The target is a PIN domain-containing protein from Bacteroidota: MKDREIKVIFDTNVWISFLIGKSLSKLKHLISNGVVKIVTTDQLLLEIKKVSQREKLKKYFPPDSVNDLIDLLESIAVKVEISPTHFVSRDPKDNFLLDLIDYAKADFLVTGDKDLLELNPFKTAQIVTPSTFASVLERY

The starting binder is a nanobody: QVQLVESGGGLVRTGGSLRLSCAASGSSNYIFIAKWYRQAPGLQREWIATIGSILFEKYASSVEGRFTGSRENEETVYLYLNNLEPEDTAVYYCEVFPISDDDDYWGQGTQVTVSS

Modelled complex:
């Protein structure tokens, strides 16, 4: 296999779980070693900000951790502009993730959403749970 | 709505083992992260383990090496308690993400009692 990085889309809840688990440093290592390339879009970044403002979640976030995550993603992720082209899921937030796969030619979409998981595979991507993706990463 | 149920507690002898379960019920709920806590009588609830979905497991020093988390599936996480000691006697709770806007994200817990 050539030394091609894996293009990965993490949904909002995956990002929030990295913040709650204080596990971003391990992800940064995979990015710096060229194993993983993060793909995102403005719509996803906005959703991360909105979800992180929920009162029940604020207690889990170290000071400024949400802003630090957004700054990280603005600096290191491939940010892709998308247009609505897929209407497979009834939830509009789900459709933009499918558009992002297609526009970015992503290798993985990591999600817990059963509606998205049932579409696996989609275009260039496997749509997998975080647990399955963790198993993929163990081979690196 | 997510309903959270801890189970698997019981009475065991010193040195024994138990498997605790944290199950989320309700539609379309993936446990991205589970935090385990315990509360002995008269004491504050203490964090003991965090079981993540990607690249993360963490344990309090009091239980590291003896307790191991694992994921059964999308909606269930286990905590294996090995080499139990009387000081491990407590009610064990889990807390999960995503967190519902519901007021009941702490379950009733599951009692672990370790006898001499």
């Amino acid at each position: 296999m050539k030394d091609r990085e894996i293009k990965v889309i993490f949904d909002t809840n995956v990002w929030i779980s990295f913040l709650i688990g204080k596990s971003l440093s391990k992800l940064k290592h995979l990015i710096s070693n060229g194993v993983v390339k993060i793909v995102t879009t403005d719509q996803l970044l906005l959703e991360i900000k909105k979800v992180s403002q929920r009162e029940k979640l604020k207690k889990y976030f170290p000071p400024d951790s949400v802003n630090d995550l957004i700054d990280l993603l603005e600096s290191i992720a491939v940010k892709v502009e998308i247009s609505p082209t897929h209407f497979v899921s009834r939830d509009p937030k789900d459709n933009f993730l499918l558009d992002l796969i297609d526009y970015a030619k992503a290798d993985f979409l990591v999600t817990g959403d059963k509606d998205l998981l049932e579409l696996n595979p989609f275009k260039t991507a496997q749509i997998v749970t975080p647990s399955t993706f963790a198993s993929v990463l163990e081979r690196y | 709505q997510v309903q959270l149920v801890e189970s698997g507690g019981g009475l065991v002898r010193t040195g024994g083992s138990l498997r605790l379960s944290c199950a989320a019920s309700g539609s379309s709920n993936y446990i991205f992260i589970a935090k385990w806590y315990r509360q002995a009588p008269g004491l504050q609830r203490e964090w003991i383990a965090t079981i993540g979905s990607i690249l993360f497991e963490k344990y309090a020093s009091s239980v590291e090496g003896r307790f191991t988390g694992s994921r059964e599936n999308e909606e269930t996480v286990y905590l294996y308690l090995n080499n139990l000691e009387p000081e491990d006697t407590a009610v064990y709770y889990c807390e999960v993400f995503p967190i519902s806007d519901d007021d009941d994200y702490w379950g009733q817990g599951t009692q672990v009692t370790v006898s001499s």

Residues are numbered sequentially along each chain. The structures and outcomes here are all computational predictions, not experimental measurements.

The site is largely helical. Initially, the binder's CDR1 lies against target Asn13, Val14 and Gly112, CDR2 against Phe18 and Lys26, and CDR3 against Lys56, Leu57 and Tyr60. Each design makes substitutions in the incumbent, the best binder so far.

## Positions 32 and 103

Would lysines in place of Phe32 and Asp103 be expected to raise or lower binding? Lower it sharply, most likely. In CDR1, Phe32 rests on target Asn13, Val14, Ser17 and Pro130, while CDR3's Asp103 grazes target Lys56. The variant has no reliable pose. Lost ring packing or repulsion between lysines could be responsible, and the starting design remains the incumbent.

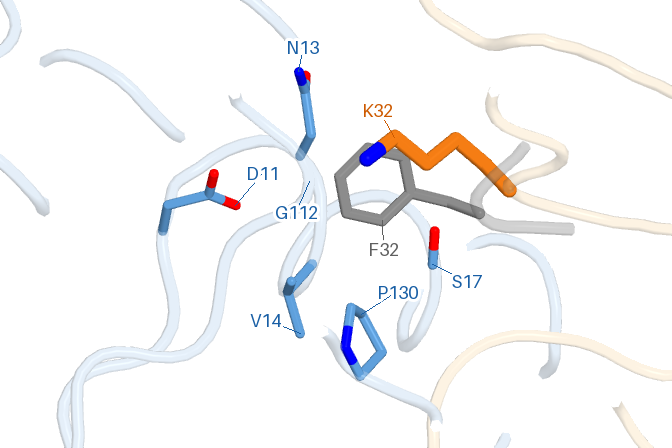
Lysine (orange) replaces Phe32 (gray) near target Asn13, Val14, Ser17 and Pro130 (blue). Here and below, any dashes link polar atoms that lie close in one sampled model; the text goes by what most predictions agree on, which may be fewer bonds.

## Position 28

Is complex formation favoured or disfavoured by histidine in place of Ser28? Disfavoured, by prediction. This CDR1 serine only brushes target Lys114, yet with histidine the binder cannot be placed confidently. So light a contact does not explain the loss, and the serine stays.

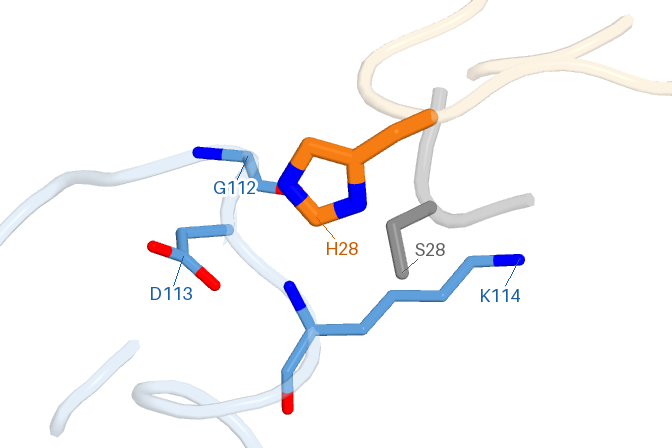
Histidine replaces Ser28 near target Gly112, Asp113 and Lys114.

## Positions 58 and 95

Do aspartate in place of Lys58 and tryptophan in place of Glu95 disrupt association? No, it is predicted to improve, making this the incumbent. Neither residue at CDR2 position 58 holds a steady target contact. In CDR3, a hydrogen bond to target Tyr60 gives way to a light touch from tryptophan.

CDR1 also resettles: Ser27 and Tyr30 gain backbone hydrogen bonds with target Lys114 and Gly112 respectively, while Tyr30 leaves Pro130 and Ser131. That shift may explain the gain, but neither substitution can be credited alone.

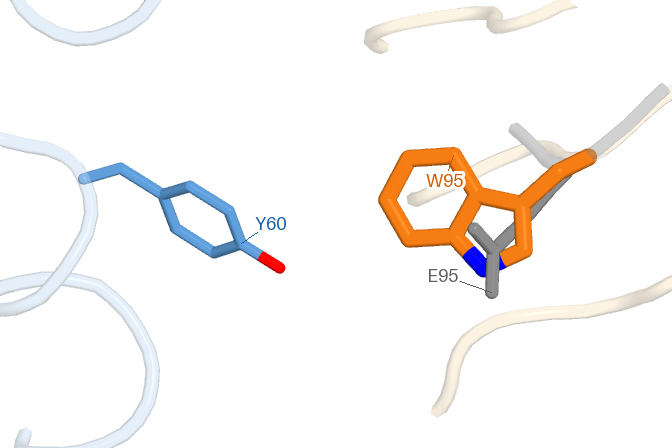
Tryptophan replaces Glu95 beside target Tyr60, with the old binder laid onto the new pose.

## Position 28 with an acid

Is the variant with glutamate in place of Ser28 predicted to lose affinity? No, modelled affinity is preserved. Ser28 now shares a backbone-to-backbone hydrogen bond with target Lys114. Glutamate merely skims Gly112 and Lys114, forming no salt bridge despite the opposite charges. The incumbent stands.

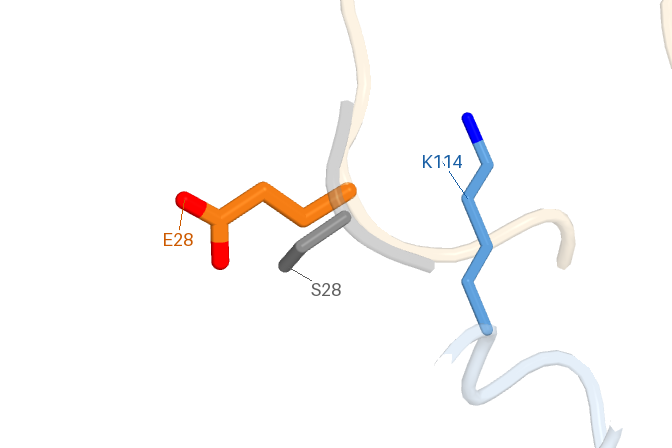
Glutamate replaces Ser28 beside target Lys114.

## Positions 28 and 95

Would isoleucine in place of Ser28, with glutamate in place of Trp95, raise or lower predicted binding? Lower it greatly, and both are dropped. Ser28 bonds to the backbone of target Lys114 and Trp95 touches Tyr60, but the variant finds no dependable pose. Removing tryptophan may undo the earlier gain, though the branched isoleucine could equally be at fault.

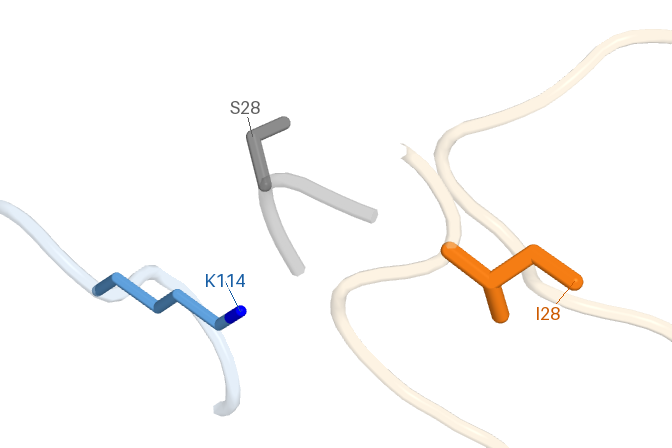
Isoleucine replaces Ser28 near target Lys114, with the variant laid onto the earlier design's pose.

## Position 30

Is complex formation favoured or disfavoured by tryptophan in place of Tyr30? It is predicted to be unaffected. This CDR1 tyrosine bonds to target Gly112 through its backbone and lies against Gly112, Lys114, Leu117 and Thr129. The larger ring keeps only Lys114, while the binder's framework Glu74 gains contacts with target Pro130 and Ser131, perhaps compensating. Tyrosine is retained.

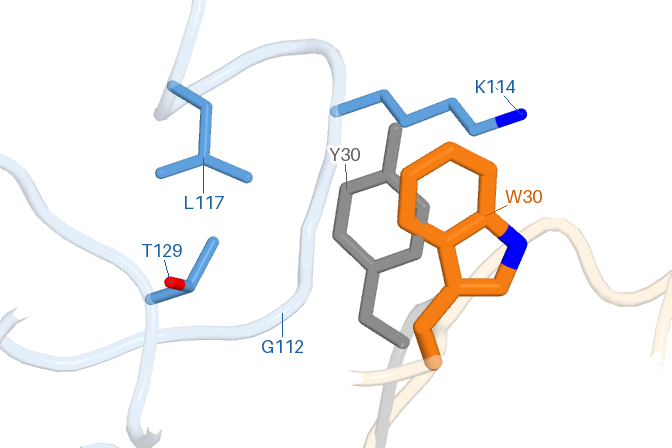
Tryptophan replaces Tyr30 among target Gly112, Lys114, Leu117 and Thr129.

## Position 102

Does tyrosine in place of Asp102 disrupt association? No, the model leaves it about the same. The CDR3 aspartate makes a salt bridge with target Arg54 and a backbone hydrogen bond to Lys56. Tyrosine instead lies against Val51, Arg54, Lys56 and Leu57, so packing apparently offsets the lost polar bonds. The incumbent is unchanged.

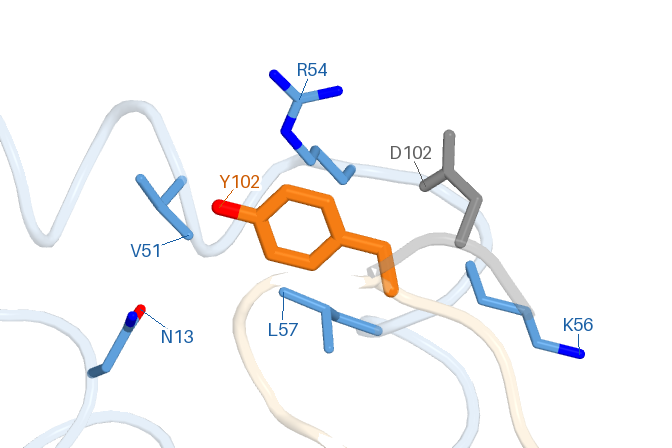
Tyrosine replaces Asp102 near target Val51, Arg54, Lys56 and Leu57.

## Position 97

Is the design with glutamate in place of Phe97 expected to lose affinity? Yes, predicted affinity falls. The CDR3 ring sits against target Lys56, Leu57 and Tyr60. Glutamate forms a salt bridge with Lys56 and a hydrogen bond to Tyr60 but leaves Leu57, and the binder's Ser53 loses its bond to target Ser17. The new polar bonds seem not to repay the lost hydrophobic cover, so phenylalanine stays.

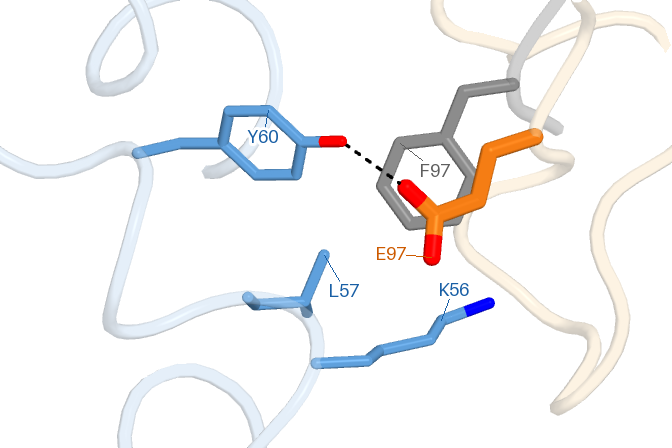
Glutamate replaces Phe97 beside target Lys56, Leu57 and Tyr60.

## Positions 31 and 56

Would leucines in place of Ile31 and Phe56 be expected to raise or lower binding? Neither; it would likely stay level. In CDR1, Leu31 keeps target Asn13, Val14 and Pro130, trading Gly112 for Ser17. In CDR2, Leu56 keeps target Gly21 and Lys22 and adds Ser23. These nonpolar exchanges appear to cover similar ground, and neither is adopted.

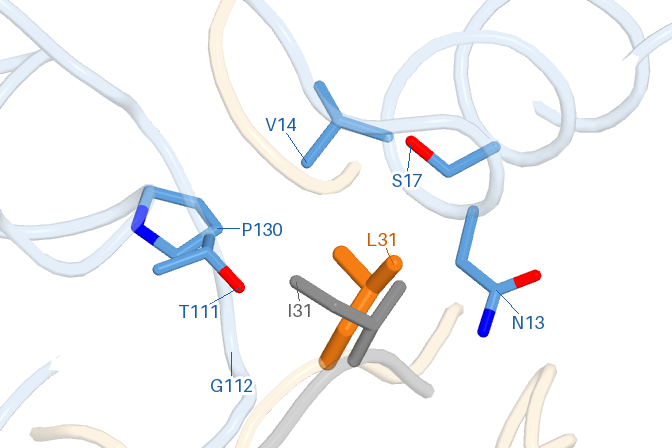
Leucine replaces Ile31 near target Asn13, Val14, Ser17, Gly112 and Pro130.

## Position 35

Is complex formation favoured or disfavoured by arginine in place of Lys35? Neither, as computed. The CDR1 lysine has no persistent target contact. Arginine keeps the charge and just reaches target Tyr60, while the binder's Ser53 loses its hydrogen bond to target Ser17. Lysine remains.

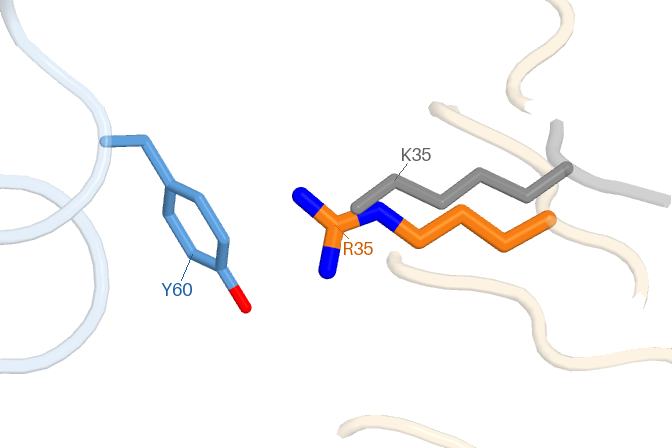
Arginine replaces Lys35 near target Tyr60.

## Position 102 with a longer acid

Does glutamate in place of Asp102 disrupt association? No, association is promoted in the model, and this becomes the incumbent. The salt bridge with target Arg54 survives, and packing against Lys56 and Leu57 replaces the backbone bond to Lys56. The extra methylene plausibly lets one side chain supply both charge and packing. In CDR2, Ile54 also gains a backbone bond to target Ser23, and Leu55 meets target Lys26.

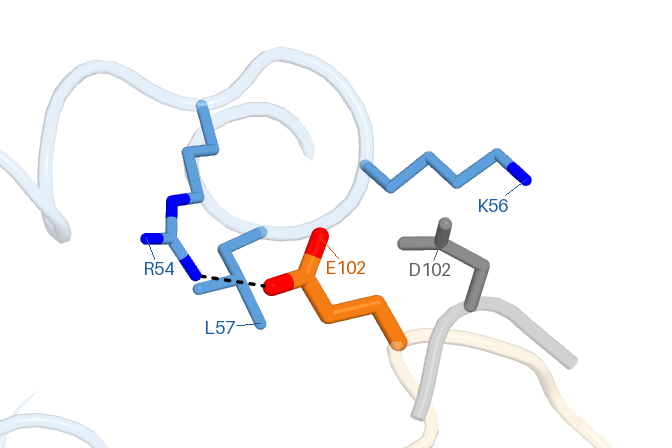
Glutamate replaces Asp102 beside target Arg54, Lys56 and Leu57.

## Position 28 revisited

Does histidine in place of Ser28 cost this incumbent any predicted affinity? No, computed affinity holds. Both residues only graze target Gly112 and Lys114, and serine is kept. The same substitution set back the starting design, so its effect seems to depend on the rest of the binder.

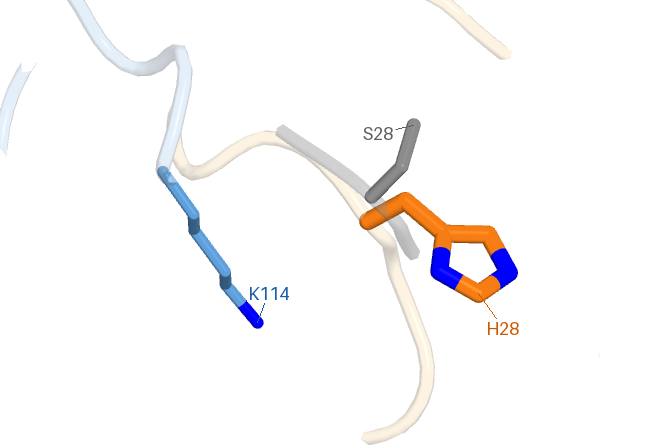
Histidine replaces Ser28 beside target Lys114.

## Positions 27 and 56

Would threonine in place of Ser27, with arginine in place of Phe56, be expected to raise or lower binding? Neither, most likely. Threonine preserves CDR1's hydrogen bond to target Lys114, which uses the binder's backbone. Phenylalanine lies on target Gly21 and Lys22, whereas arginine lies on Lys22 and Ser23 and bonds to Lys22's backbone. The exchange looks even, and neither substitution is carried forward.

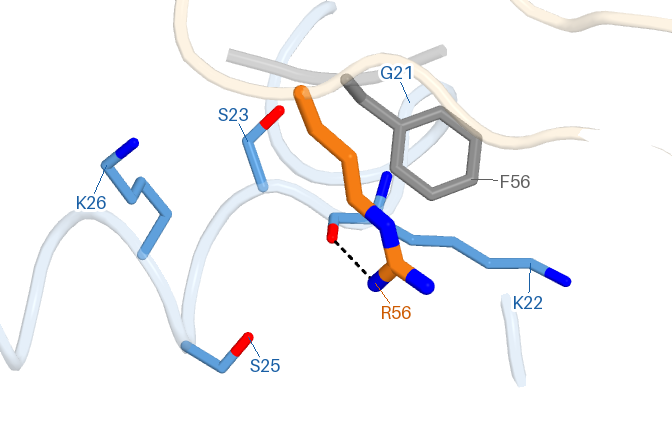
Arginine replaces Phe56 near target Gly21, Lys22 and Ser23.

## Position 102 with a base

Is complex formation favoured or disfavoured by arginine in place of Glu102? Strongly disfavoured, the model predicts. The salt bridge with target Arg54 and the packing against Lys56 and Leu57 vanish, leaving two positive charges close together. CDR2's recently gained contacts go too. Since neutral tyrosine was tolerated here, repulsion probably matters beyond the missing bridge. Glutamate stays.

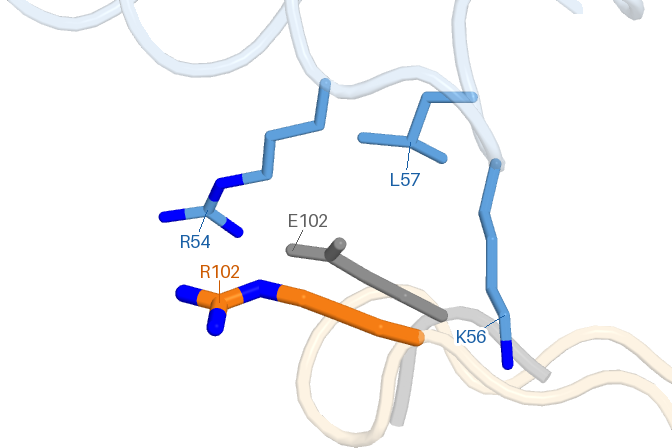
Arginine replaces Glu102 near target Arg54, Lys56 and Leu57.

## Positions 32 and 100

Do tyrosine in place of Phe32 and glycine in place of Ser100 disrupt association? No, it is predicted to strengthen, and both are kept. Phe32 by now has no steady target contact. Tyrosine nestles against target Asp11, Asn13, Val14, Thr111 and Gly112, hydrogen bonding to Asp11 and the backbones of Gly112 and Asp113. Its hydroxyl may anchor the ring in this polar recess.

In CDR3, Ser100 brushes target Asn13, whereas flexible glycine makes a backbone bond to Arg54. The binder's Ile54 also gains target Phe10 and Phe133 while losing its bond to Ser23. Each substitution's share of the improvement is unknown.

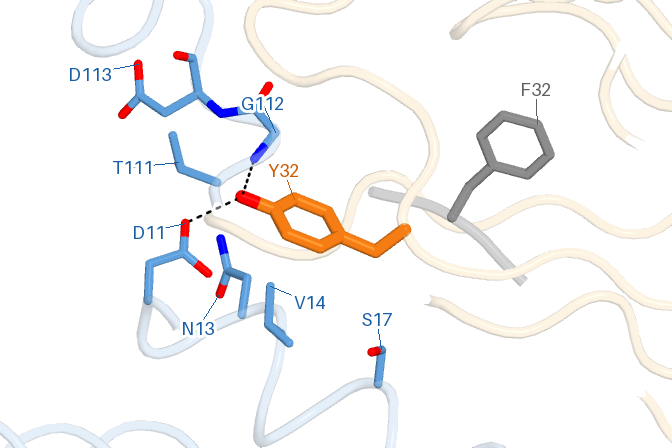
Tyrosine replaces Phe32 among target Asp11, Asn13, Val14, Thr111, Gly112 and Asp113.

## The resulting binder

The best design overall carries Tyr32, Asp58, Trp95, Gly100 and Glu102: QVQLVESGGGLVRTGGSLRLSCAASGSSNYIYIAKWYRQAPGLQREWIATIGSILFEDYASSVEGRFTGSRENEETVYLYLNNLEPEDTAVYYCWVFPIGDEDDYWGQGTQVTVSS

Its interface is modelled confidently, and it is predicted to bind far better than the starting design.

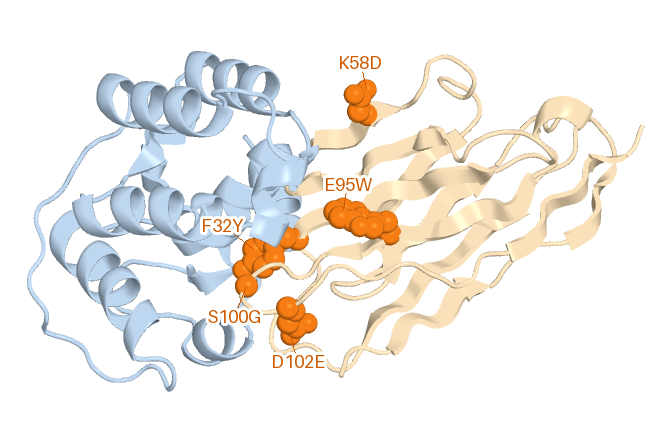
The final complex shows the target in pale blue, the binder in pale orange and side chains differing from the start as orange spheres.

## What this target wants

In CDR1, the predictions favour tyrosine at 32, reaching target Asp11, with an aromatic at 30 and backbone bonds along target Gly112 and Lys114. In CDR2, nonpolar Ile54 and Leu55 cover a hydrophobic patch including target Phe18, Phe133 and Leu137, while position 56 tolerates varied side chains.

In CDR3, the predictions favour aromatics at 95 and 97 against target Ile20, Leu57 and Tyr60, followed by glycine at 100 and an acidic stretch facing target Arg54 and Lys56. Glutamate does best of the residues tried at 102, although in the final model the salt bridges come from the binder's Asp101 and Asp103. Support for Tyr32, Asp58, Trp95 and Gly100 comes only from paired substitutions.

The predictions argue against a positive charge at 102, an acid at 97, lysines at 32 and 103 together, and isoleucine at 28 combined with glutamate at 95.